The target was an NADPH-dependent FMN reductase-like domain-containing protein, or possibly a single domain of it.

Target sequence: MKVLLINGSPRMAGNTARALQEAAAALEAEGVEAEVAWIGNKEIRGCIACGICGKKGDHRCVFDADPCNELIQKAAEADGLIVGSPVYYAGAAGSLIALLDRMFYAGGSLLRFKPAAGVAVARRAGAIEAADQINKYFQINSMPVVGSSYWNIIFGRTPGDVEGDGEGLHTMRTLGRNMAWLMRCIEAGRAAGIEAPEIEPKPFTNFVREDLLEA

Starting binder, a 91-residue minibinder: GLDEYFVDAIEGVIELILENPEEAKEILDNVAYAFGMSEDEKELIVKSMAEAIGDEDIAEAVATFLEVLENLNLSPELKQAIEDIKEKYGV

This is the structural model for those sequences.
């Protein structure tokens, strides 16, 4: 069993990387392989609503100049997903959100029923909001959101500061253990004949009154 | 860079036309919008590509798409990239 951990920070080796390493170490202590993948510090373009990925049905965005398509494939091969971000203005990093929009628009259906968690690193305020923003990508794709002994947050301003947040590091370890436990439960359920639910075909409701658009 | 994203999008459209021409027809409006085309350019590409696809001339549909793109105010680098794409797809 494997978990992909996405580092959404502009810093490769900062507080977000360290928080994810704590969760990764706890996963590995439970016999679960962990891979941390950094999104880089280059430009990541958001979705342009072209619709091509839906028509091709290949779970790839047409934009192939950044890690998005590689991360879709890695997440599809993994059994769980953790996404970490620093907090900017009570939200996740903008580059990460641009990538997640495309990743989940093109490939979100491949990730259904996989345990997932958002992790936020804050100096002071906005950590819960940022973690919840990340969790929305999981919720809309039927991915069980994994809890811990607290909200999945940790505190630090400059690289290294999270080492002083003993409760935050405890939360990262507990997240890793909880995820490994849930993944084992899912595997045991499959071996016992408990399959993932069928998803009823979605009726797309539009509340726009078209008679008013022509006036 | 931004040019790499533009080239990726062009190739994505071409591959959709080649693989699923009727599906490509359904999203011509989205494509025109995504490339920032004027209403006149959108009407031209939607009409001309739809006619080529309807005539089962898929090579003409691809050529029409690339010709409209060449008439956009593109940098010399992007114009060269379109020429390279033409060679890649035999257009």
């Amino acid at each position: 069993m494997k978990v992909l951990l996405i580092n959404g920070s502009p810093r490769m080796a900062g507080n977000t990387a360290r928080a994810l390493q704590e969760a990764a170490a706890a996963l590995e202590a439970e016999g679960v392989e962990a891979e941390v993948a950094w999104i880089g510090n280059k430009e990541i373009r958001g979705c342009i609503a072209c619709g091509i990925c839906g028509k091709k049905g290949d779970h790839r965005c047409v934009f192939d100049a950044d890690p998005c398509n590689e991360l879709i494939q890695k997440a599809a091969e993994a059994d769980g997903l953790i996404v970490g971000s620093p907090v900017y203005y009570a939200g996740a990093a903008g580059s990460l959100i641009a990538l997640l929009d495309r990743m989940f628009y093109a490939g979100g259906s491949l990730l259904r029923f996989k345990p997932a968690a958002g992790v936020a690193v804050a100096r002071r305020a906005g950590a819960i909001e940022a973690a919840d923003q990340i969790n929305k990508y999981f919720q809309i794709n039927s991915m069980p959101v994994v809890g811990s002994s607290y909200w999945n947050i940790i505190f630090g301003r400059t690289p290294g500061d999270v080492e002083g947040d003993g409760e935050g590091l405890h939360t990262m370890r507990t997240l890793g253990r909880n995820m490994a436990w849930l993944m084992r439960c899912i595997e045991a359920g499959r071996a016992a004949g408990i399959e993932a639910p069928e998803i009823e075909p979605k009726p797309f409701t539009n509340f726009v009154r078209e008679d008013l658009l022509e006036a | 860079g931004l040019d790499e994203y533009f080239v990726d999008a062009i190739e994505g459209v071409i591959e959709l036309i080649l693989e699923n021409p009727e599906e490509a027809k359904e999203i011509l409006d989205n494509v025109a919008y995504a490339f920032g085309m004027s209403e006149d350019e959108k009407e031209l590409i939607v009409k001309s590509m739809a006619e080529a696809i309807g005539d089962e001339d898929i090579a003409e549909a691809v050529a029409t798409f690339l010709e409209v793109l060449e008439n956009l105010n593109l940098s010399p680098e992007l114009k060269q990239a379109i020429e390279d794409i033409k060679e890649k797809y035999g257009v």

The site on the target consisted mostly of loop residues (E43 to R45, I48 to G51 and V62 to D66), together with I52, K55 and K56 in helical structure. All structures were computed, and every binding outcome was a prediction drawn from a modelled interface, not a measurement.

The starting binder used its first two helices. On helix 1, E4, Y5 and D8 met the target's F63 to D66 loop, with Y5 also reaching E43 and R45, while V13, E15 and L16 lay along I52, K55 and K56. Helix 2 ran past the target's I48, C50, I52 and K55. Each mutant was built on and compared with the best design so far, termed the reference. Substitutions always refer to the binder.

The A9→L mutant's predicted engagement with the target intensified greatly. A9, on helix 1, had only grazed the target's I52, V62 and F63, whereas leucine rested against I48. Helix 2 contacts also shifted: the binder's I27 met target G51, V31 met C50, and N30 hydrogen-bonded to the C50 backbone, while the E23 salt bridge to K55 and the A34 contact with I48 were lost. The larger hydrophobic side chain probably filled space that alanine had left empty. This mutant became the reference.

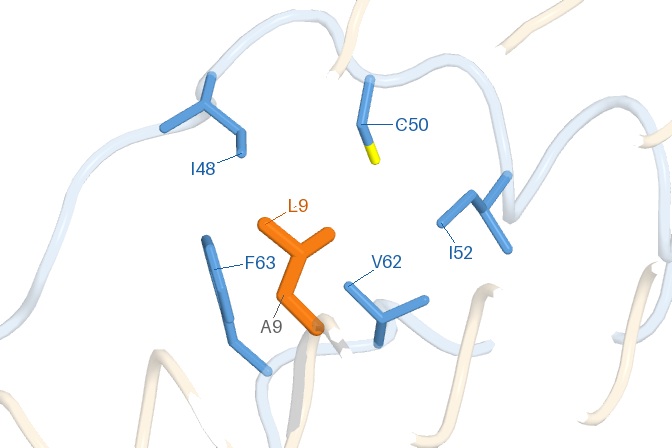
A9→L near target I48, C50, I52, V62 and F63, with the old side chain in gray, the new one in orange and target residues in blue. These views use one predicted model apiece and draw its polar contacts as dashes; the text counts only contacts that most of the models share.

The predicted consequence of K79→L was preserved binding. Neither residue at this helix 5 position made lasting contact with the target, which probably explained the indifference. The binder's N30 gained a hydrogen bond to the backbone of target A49, and V31 lost its contact with C50. The substitution was not retained.

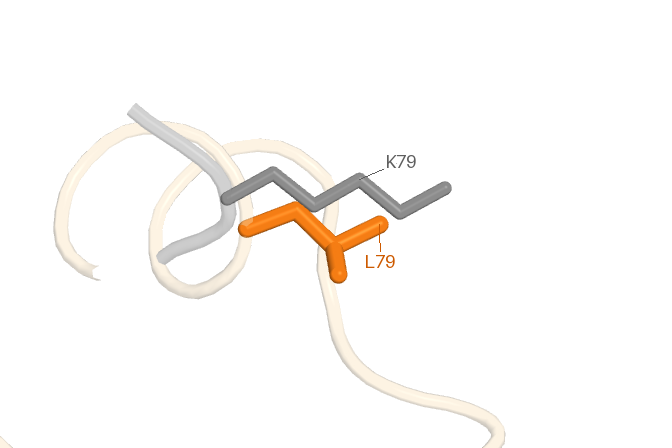
K79→L, with no target residue near enough to be drawn.

The modelled affinity of the L2→E + L16→F mutant was higher than that of the reference. On helix 1, L2 had brushed the target's E43, and glutamate there made no persistent contact. L16 had touched target K55, while phenylalanine lay against both K55 and K56, plausibly covering the hydrocarbon portions of these lysines. The binder's Y5 gained a hydrogen bond to the R45 backbone, although the E15 salt bridge to K56 and the contacts of E23 with K55 and V31 with C50 disappeared. Neither substitution was isolated, and both entered the new reference.

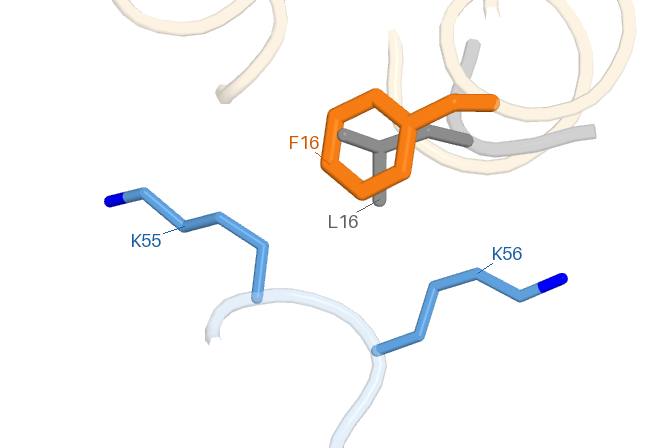
L16→F beside target K55 and K56.

With E26→D + A34→G, the binder was predicted to be a much looser partner. Both positions lay on helix 2. Aspartate kept the salt bridge to the target's K55 but lost the side-chain packing that glutamate had provided, and glycine gave up a marginal contact with I48. The binder's I27 left G51, while V31 regained C50. Both new residues favor helices less than those they replaced, so helix 2 may have been destabilized. The reference was unchanged.

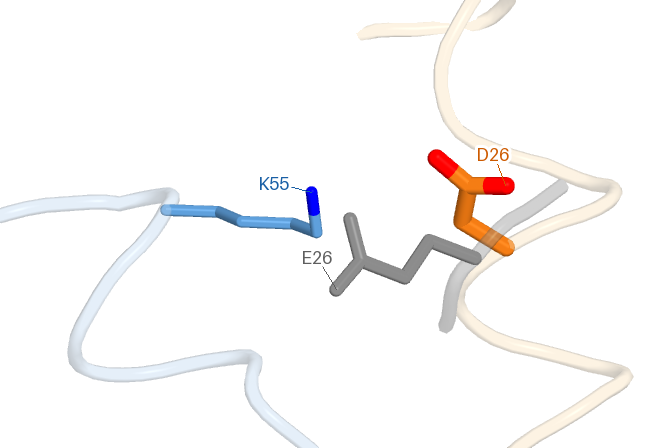
E26→D beside target K55.

Engagement by the E26→I + I27→S mutant was predicted to fade sharply. In the reference, E26 had paired with the target's K55, and I27 had lain against G51, I52 and K55. The mutant could not be placed reliably on the target, so its contacts were unknown. Removing a complementary charge and a hydrophobic contact together was a plausible cause, and the pair was discarded.

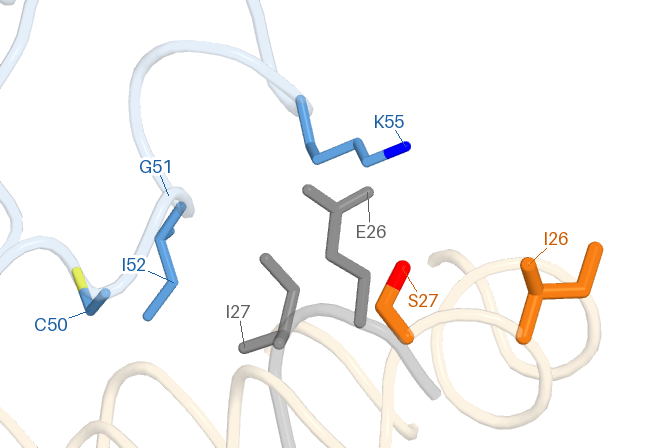
E26→I + I27→S, superimposed on the earlier design's pose, near target C50, G51, I52 and K55.

The computed consequence of G12→P was greatly weakened binding. G12, within helix 1, had lightly touched the target's I52 and V62, and the proline mutant yielded no dependable binding arrangement. Proline adds bulk and lacks the backbone amide hydrogen needed within a helix, so crowding or distortion could have been responsible. Glycine was kept.

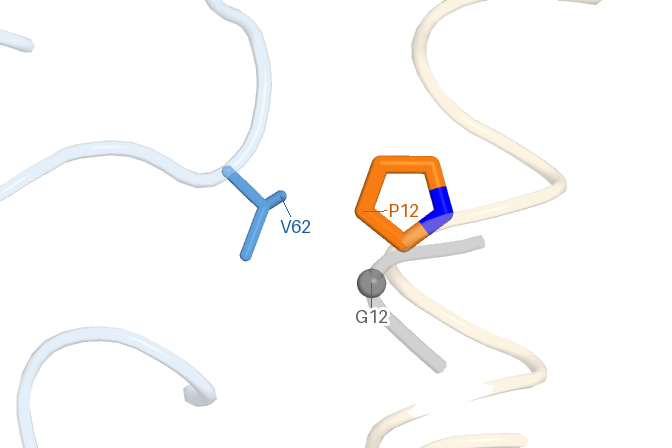
G12→P near target V62.

The Y5→E + F16→L mutant's predicted affinity was lower than that of the reference. Y5 had hydrogen-bonded to the target's D66 and to the backbone of E43 and R45, while lying against R45, F63, A65 and D66. Glutamate formed a salt bridge with R45 but otherwise reached only F63. Leucine at position 16 still touched K55 and K56. The binder's D8 lost its packing with D64 and its hydrogen bond to A65, and I27 left I52, although E23 met K55. The new charge pair apparently did not offset these losses, and neither substitution was kept.

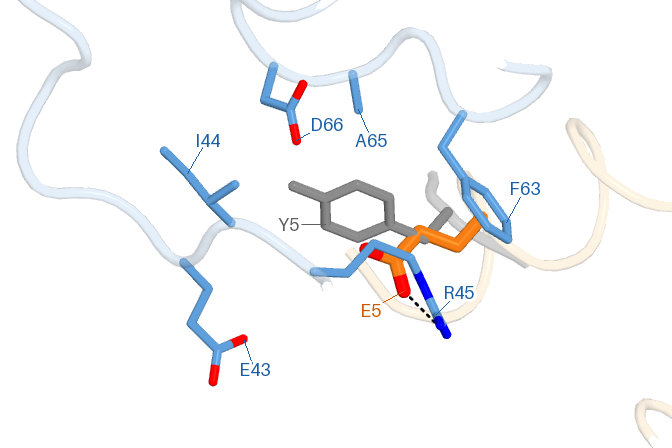
Y5→E among target E43, I44, R45, F63, A65 and D66.

Introducing E4→L + G12→K produced a far looser partner in the model. Leucine touched the target's A65 as glutamate had, and lysine pressed against V62, which glycine had only skimmed. These contacts did not explain the decline, although a long, charged side chain may have fitted poorly beside the target's hydrophobic residues. The reference stood.

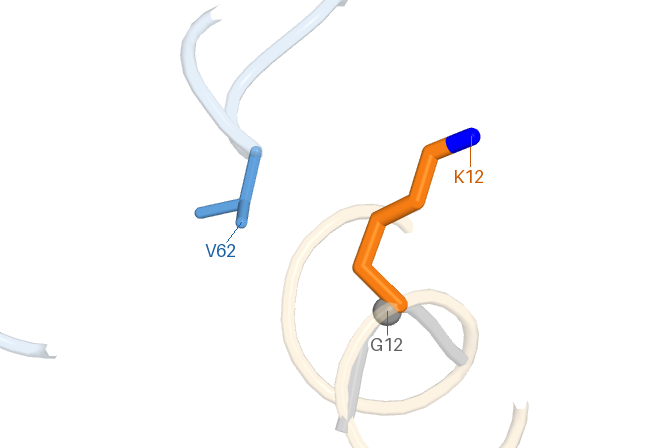
G12→K near target V62.

The Y5→H + E26→R mutant's predicted engagement fell steeply, and no trustworthy complex was obtained. Histidine was probably too short to reproduce the tyrosine's hydrogen bonds across the target's E43, R45 and D66. Arginine put a positive charge where E26 had paired with target K55. Either substitution could have contributed, and both were dropped.

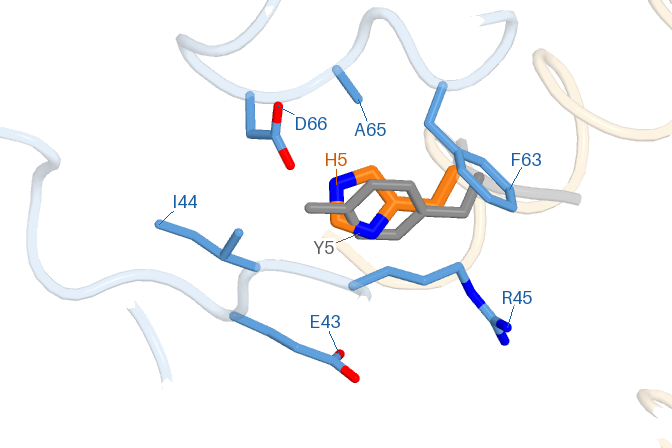
Y5→H among target E43, I44, R45, F63, A65 and D66.

The predicted consequence of N20→F + M49→V was strengthened binding. N20, in the loop after helix 1, had made no sustained contact, whereas phenylalanine lay against the target's K56, which the binder's F16 also touched. Position 49, on helix 3, stayed out of the interface. The binder's V31 regained C50, while E26 and I27 no longer packed against K55. Extra aromatic cover for K56 was a plausible explanation, but an indirect effect of valine could not be excluded. The pair was carried into the new reference.

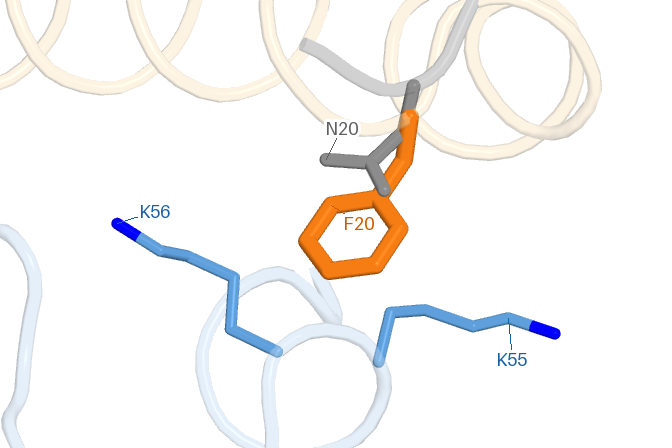
N20→F beside target K55 and K56.

The N30→E mutant's computed affinity was far below that of the reference. Glutamate at this helix 2 position still touched the target's C50 but lost the hydrogen bond to its backbone. Renewed packing of the binder's E26 and I27 against K55 did not compensate. An asparagine amide can donate a hydrogen bond to a backbone carbonyl, whereas a charged carboxylate cannot, which probably accounted for the difference. N30 was retained.

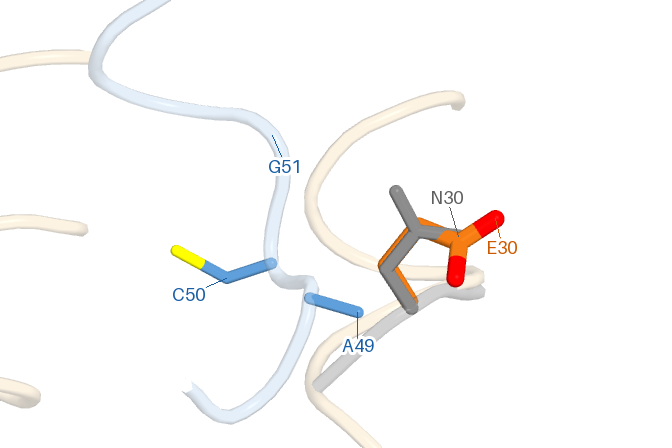
N30→E near target A49, C50 and G51.

With Y5→F, the target was predicted to find the binder a looser partner. The ring still lay against the target's R45, F63, A65 and D66 and also touched E43, but the hydrogen bonds to E43, R45 and D66 were gone. The binder's E2 formed a salt bridge with R45 while approaching the like-charged E43. Since only a hydroxyl had been removed, its hydrogen bonding appeared to add something that the ring alone could not supply. Tyrosine was kept.

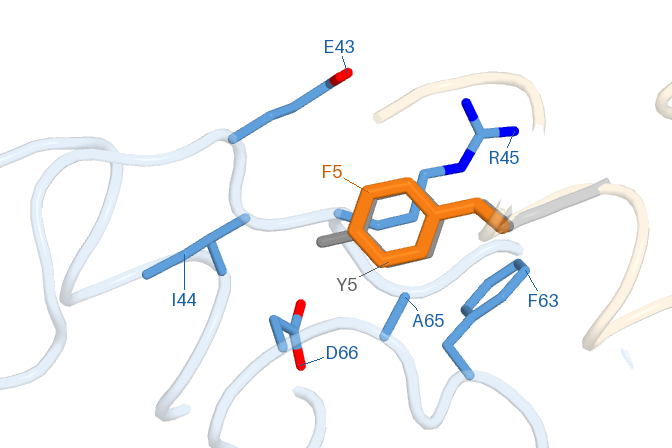
Y5→F among target E43, I44, R45, F63, A65 and D66.

Predicted engagement dropped markedly for the G12→D + V13→M mutant. These helix 1 positions had made only glancing contacts, G12 with the target's I52 and V62, and V13 with I52. The mutant's placement was too uncertain for contacts to be assigned. Added bulk, with a charge facing a hydrophobic surface, may have prevented the helix from seating. The reference was unchanged.

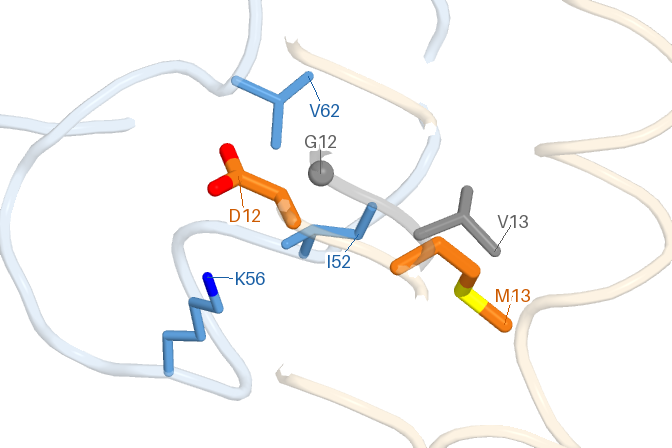
G12→D + V13→M near target I52, K56 and V62.

The modelled consequence of E23→D + V68→T was essentially preserved binding. E23, on helix 2, had only just reached the target's K55, whereas aspartate lay against it and formed a salt bridge. Position 68, on helix 4, remained away from the target. The added charge pair, perhaps exposed to solvent, brought no evident benefit, and the substitutions were not adopted.

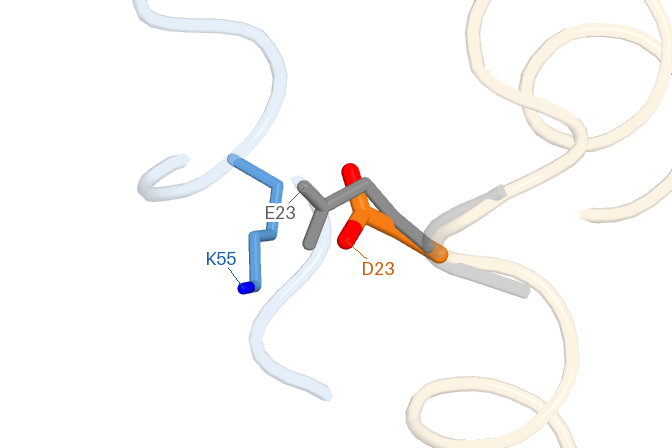
E23→D, from the double mutant, beside target K55.

For E23→D alone, predicted affinity was about the same as that of the reference. Here aspartate merely grazed the target's K55, as glutamate had. The salt bridge of the preceding mutant was therefore not a consistent feature, and either acid seemed acceptable at this position. E23 remained.

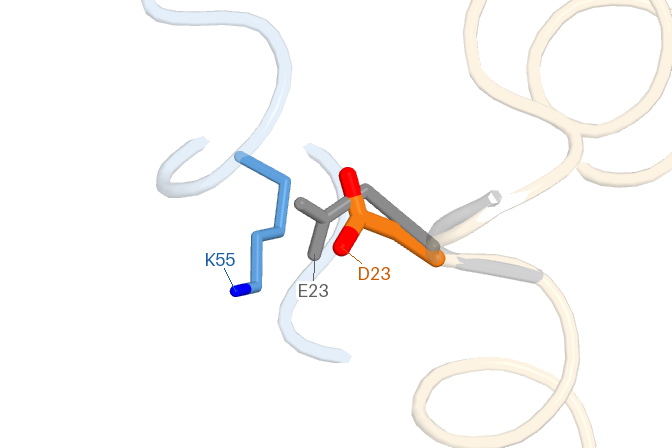
E23→D alone beside target K55.

Introducing G12→N + I27→M was predicted to make the binder a much looser partner. Asparagine touched the target's V62 and hydrogen-bonded to its backbone. Methionine kept the isoleucine's contact with I52 but not with G51, and the binder's E4 lost A65. Every mutant with a side chain at position 12 had fared much worse, suggesting that helix 1 needed a close approach there, although only proline was tested alone. Both substitutions were discarded.

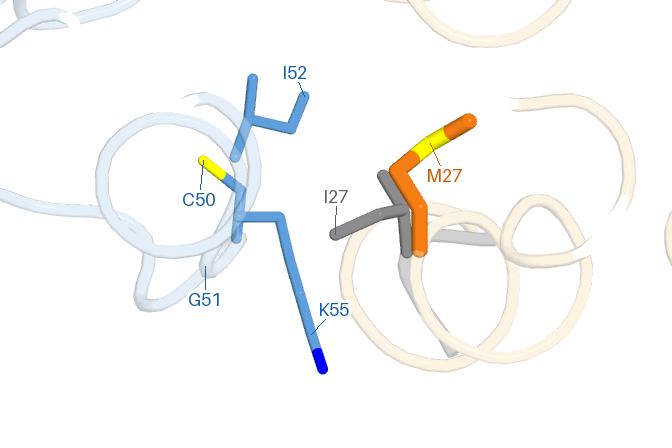
I27→M near target C50, G51, I52 and K55.

The E19→W + Y33→W mutant's engagement was predicted to fade substantially. E19, on helix 1, had skimmed the target's K56, and tryptophan there found no stable contact. Y33, on helix 2, had hydrogen-bonded to the backbone of target I48, whereas tryptophan only rested against that residue. Loss of this bond may have contributed, but the two substitutions were not separated, and neither was kept.

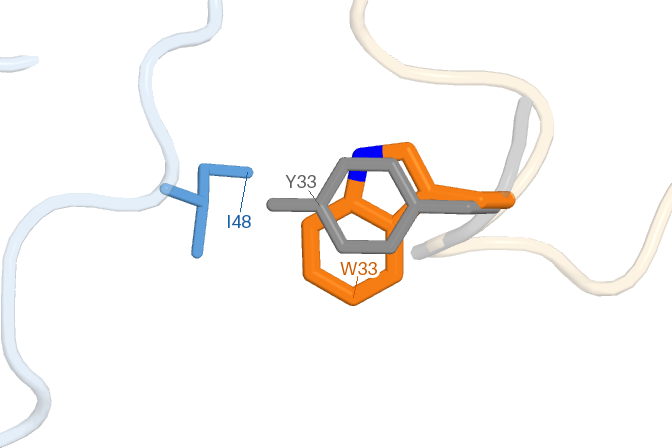
Y33→W beside target I48.

The best design overall carried L2→E + A9→L + L16→F + N20→F + M49→V. It was predicted to bind far better than the starting binder, and its interface was modelled with confidence.

Final sequence: GEDEYFVDLIEGVIEFILEFPEEAKEILDNVAYAFGMSEDEKELIVKSVAEAIGDEDIAEAVATFLEVLENLNLSPELKQAIEDIKEKYGV

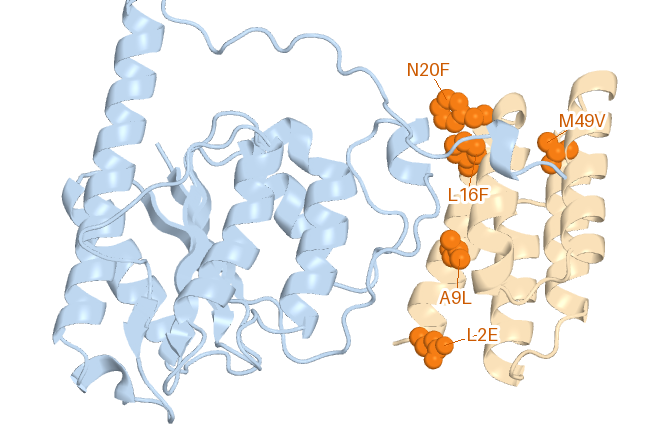
The final complex, with the target in pale blue, the binder in pale orange and side chains differing from the start as orange spheres.

Taken together, the predictions favored a binder that combined hydrophobic packing with hydrogen bonds to the backbone of the target's loops. The clearest single gain came from leucine at binder position 9, against target I48. Tyrosine was preferred at position 5, among target E43, R45 and F63 to D66, and asparagine at position 30, bonding to C50. The binder's D8 and Y33 supplied further backbone hydrogen bonds, while I27 and V31 covered the target's C50 to I52 stretch. Around target K55 and K56, the favored design had phenylalanines at positions 16 and 20 and glutamate at 26, though the evidence for each came from paired substitutions.

The predictions argued against replacing G12, removing the Y5 hydroxyl or placing an acid at position 30. Less directly, they disfavored changing E26, I27 or Y33. New salt bridges did not by themselves improve predicted binding, and the substitutions tried at positions 23, 68 and 79 made little difference.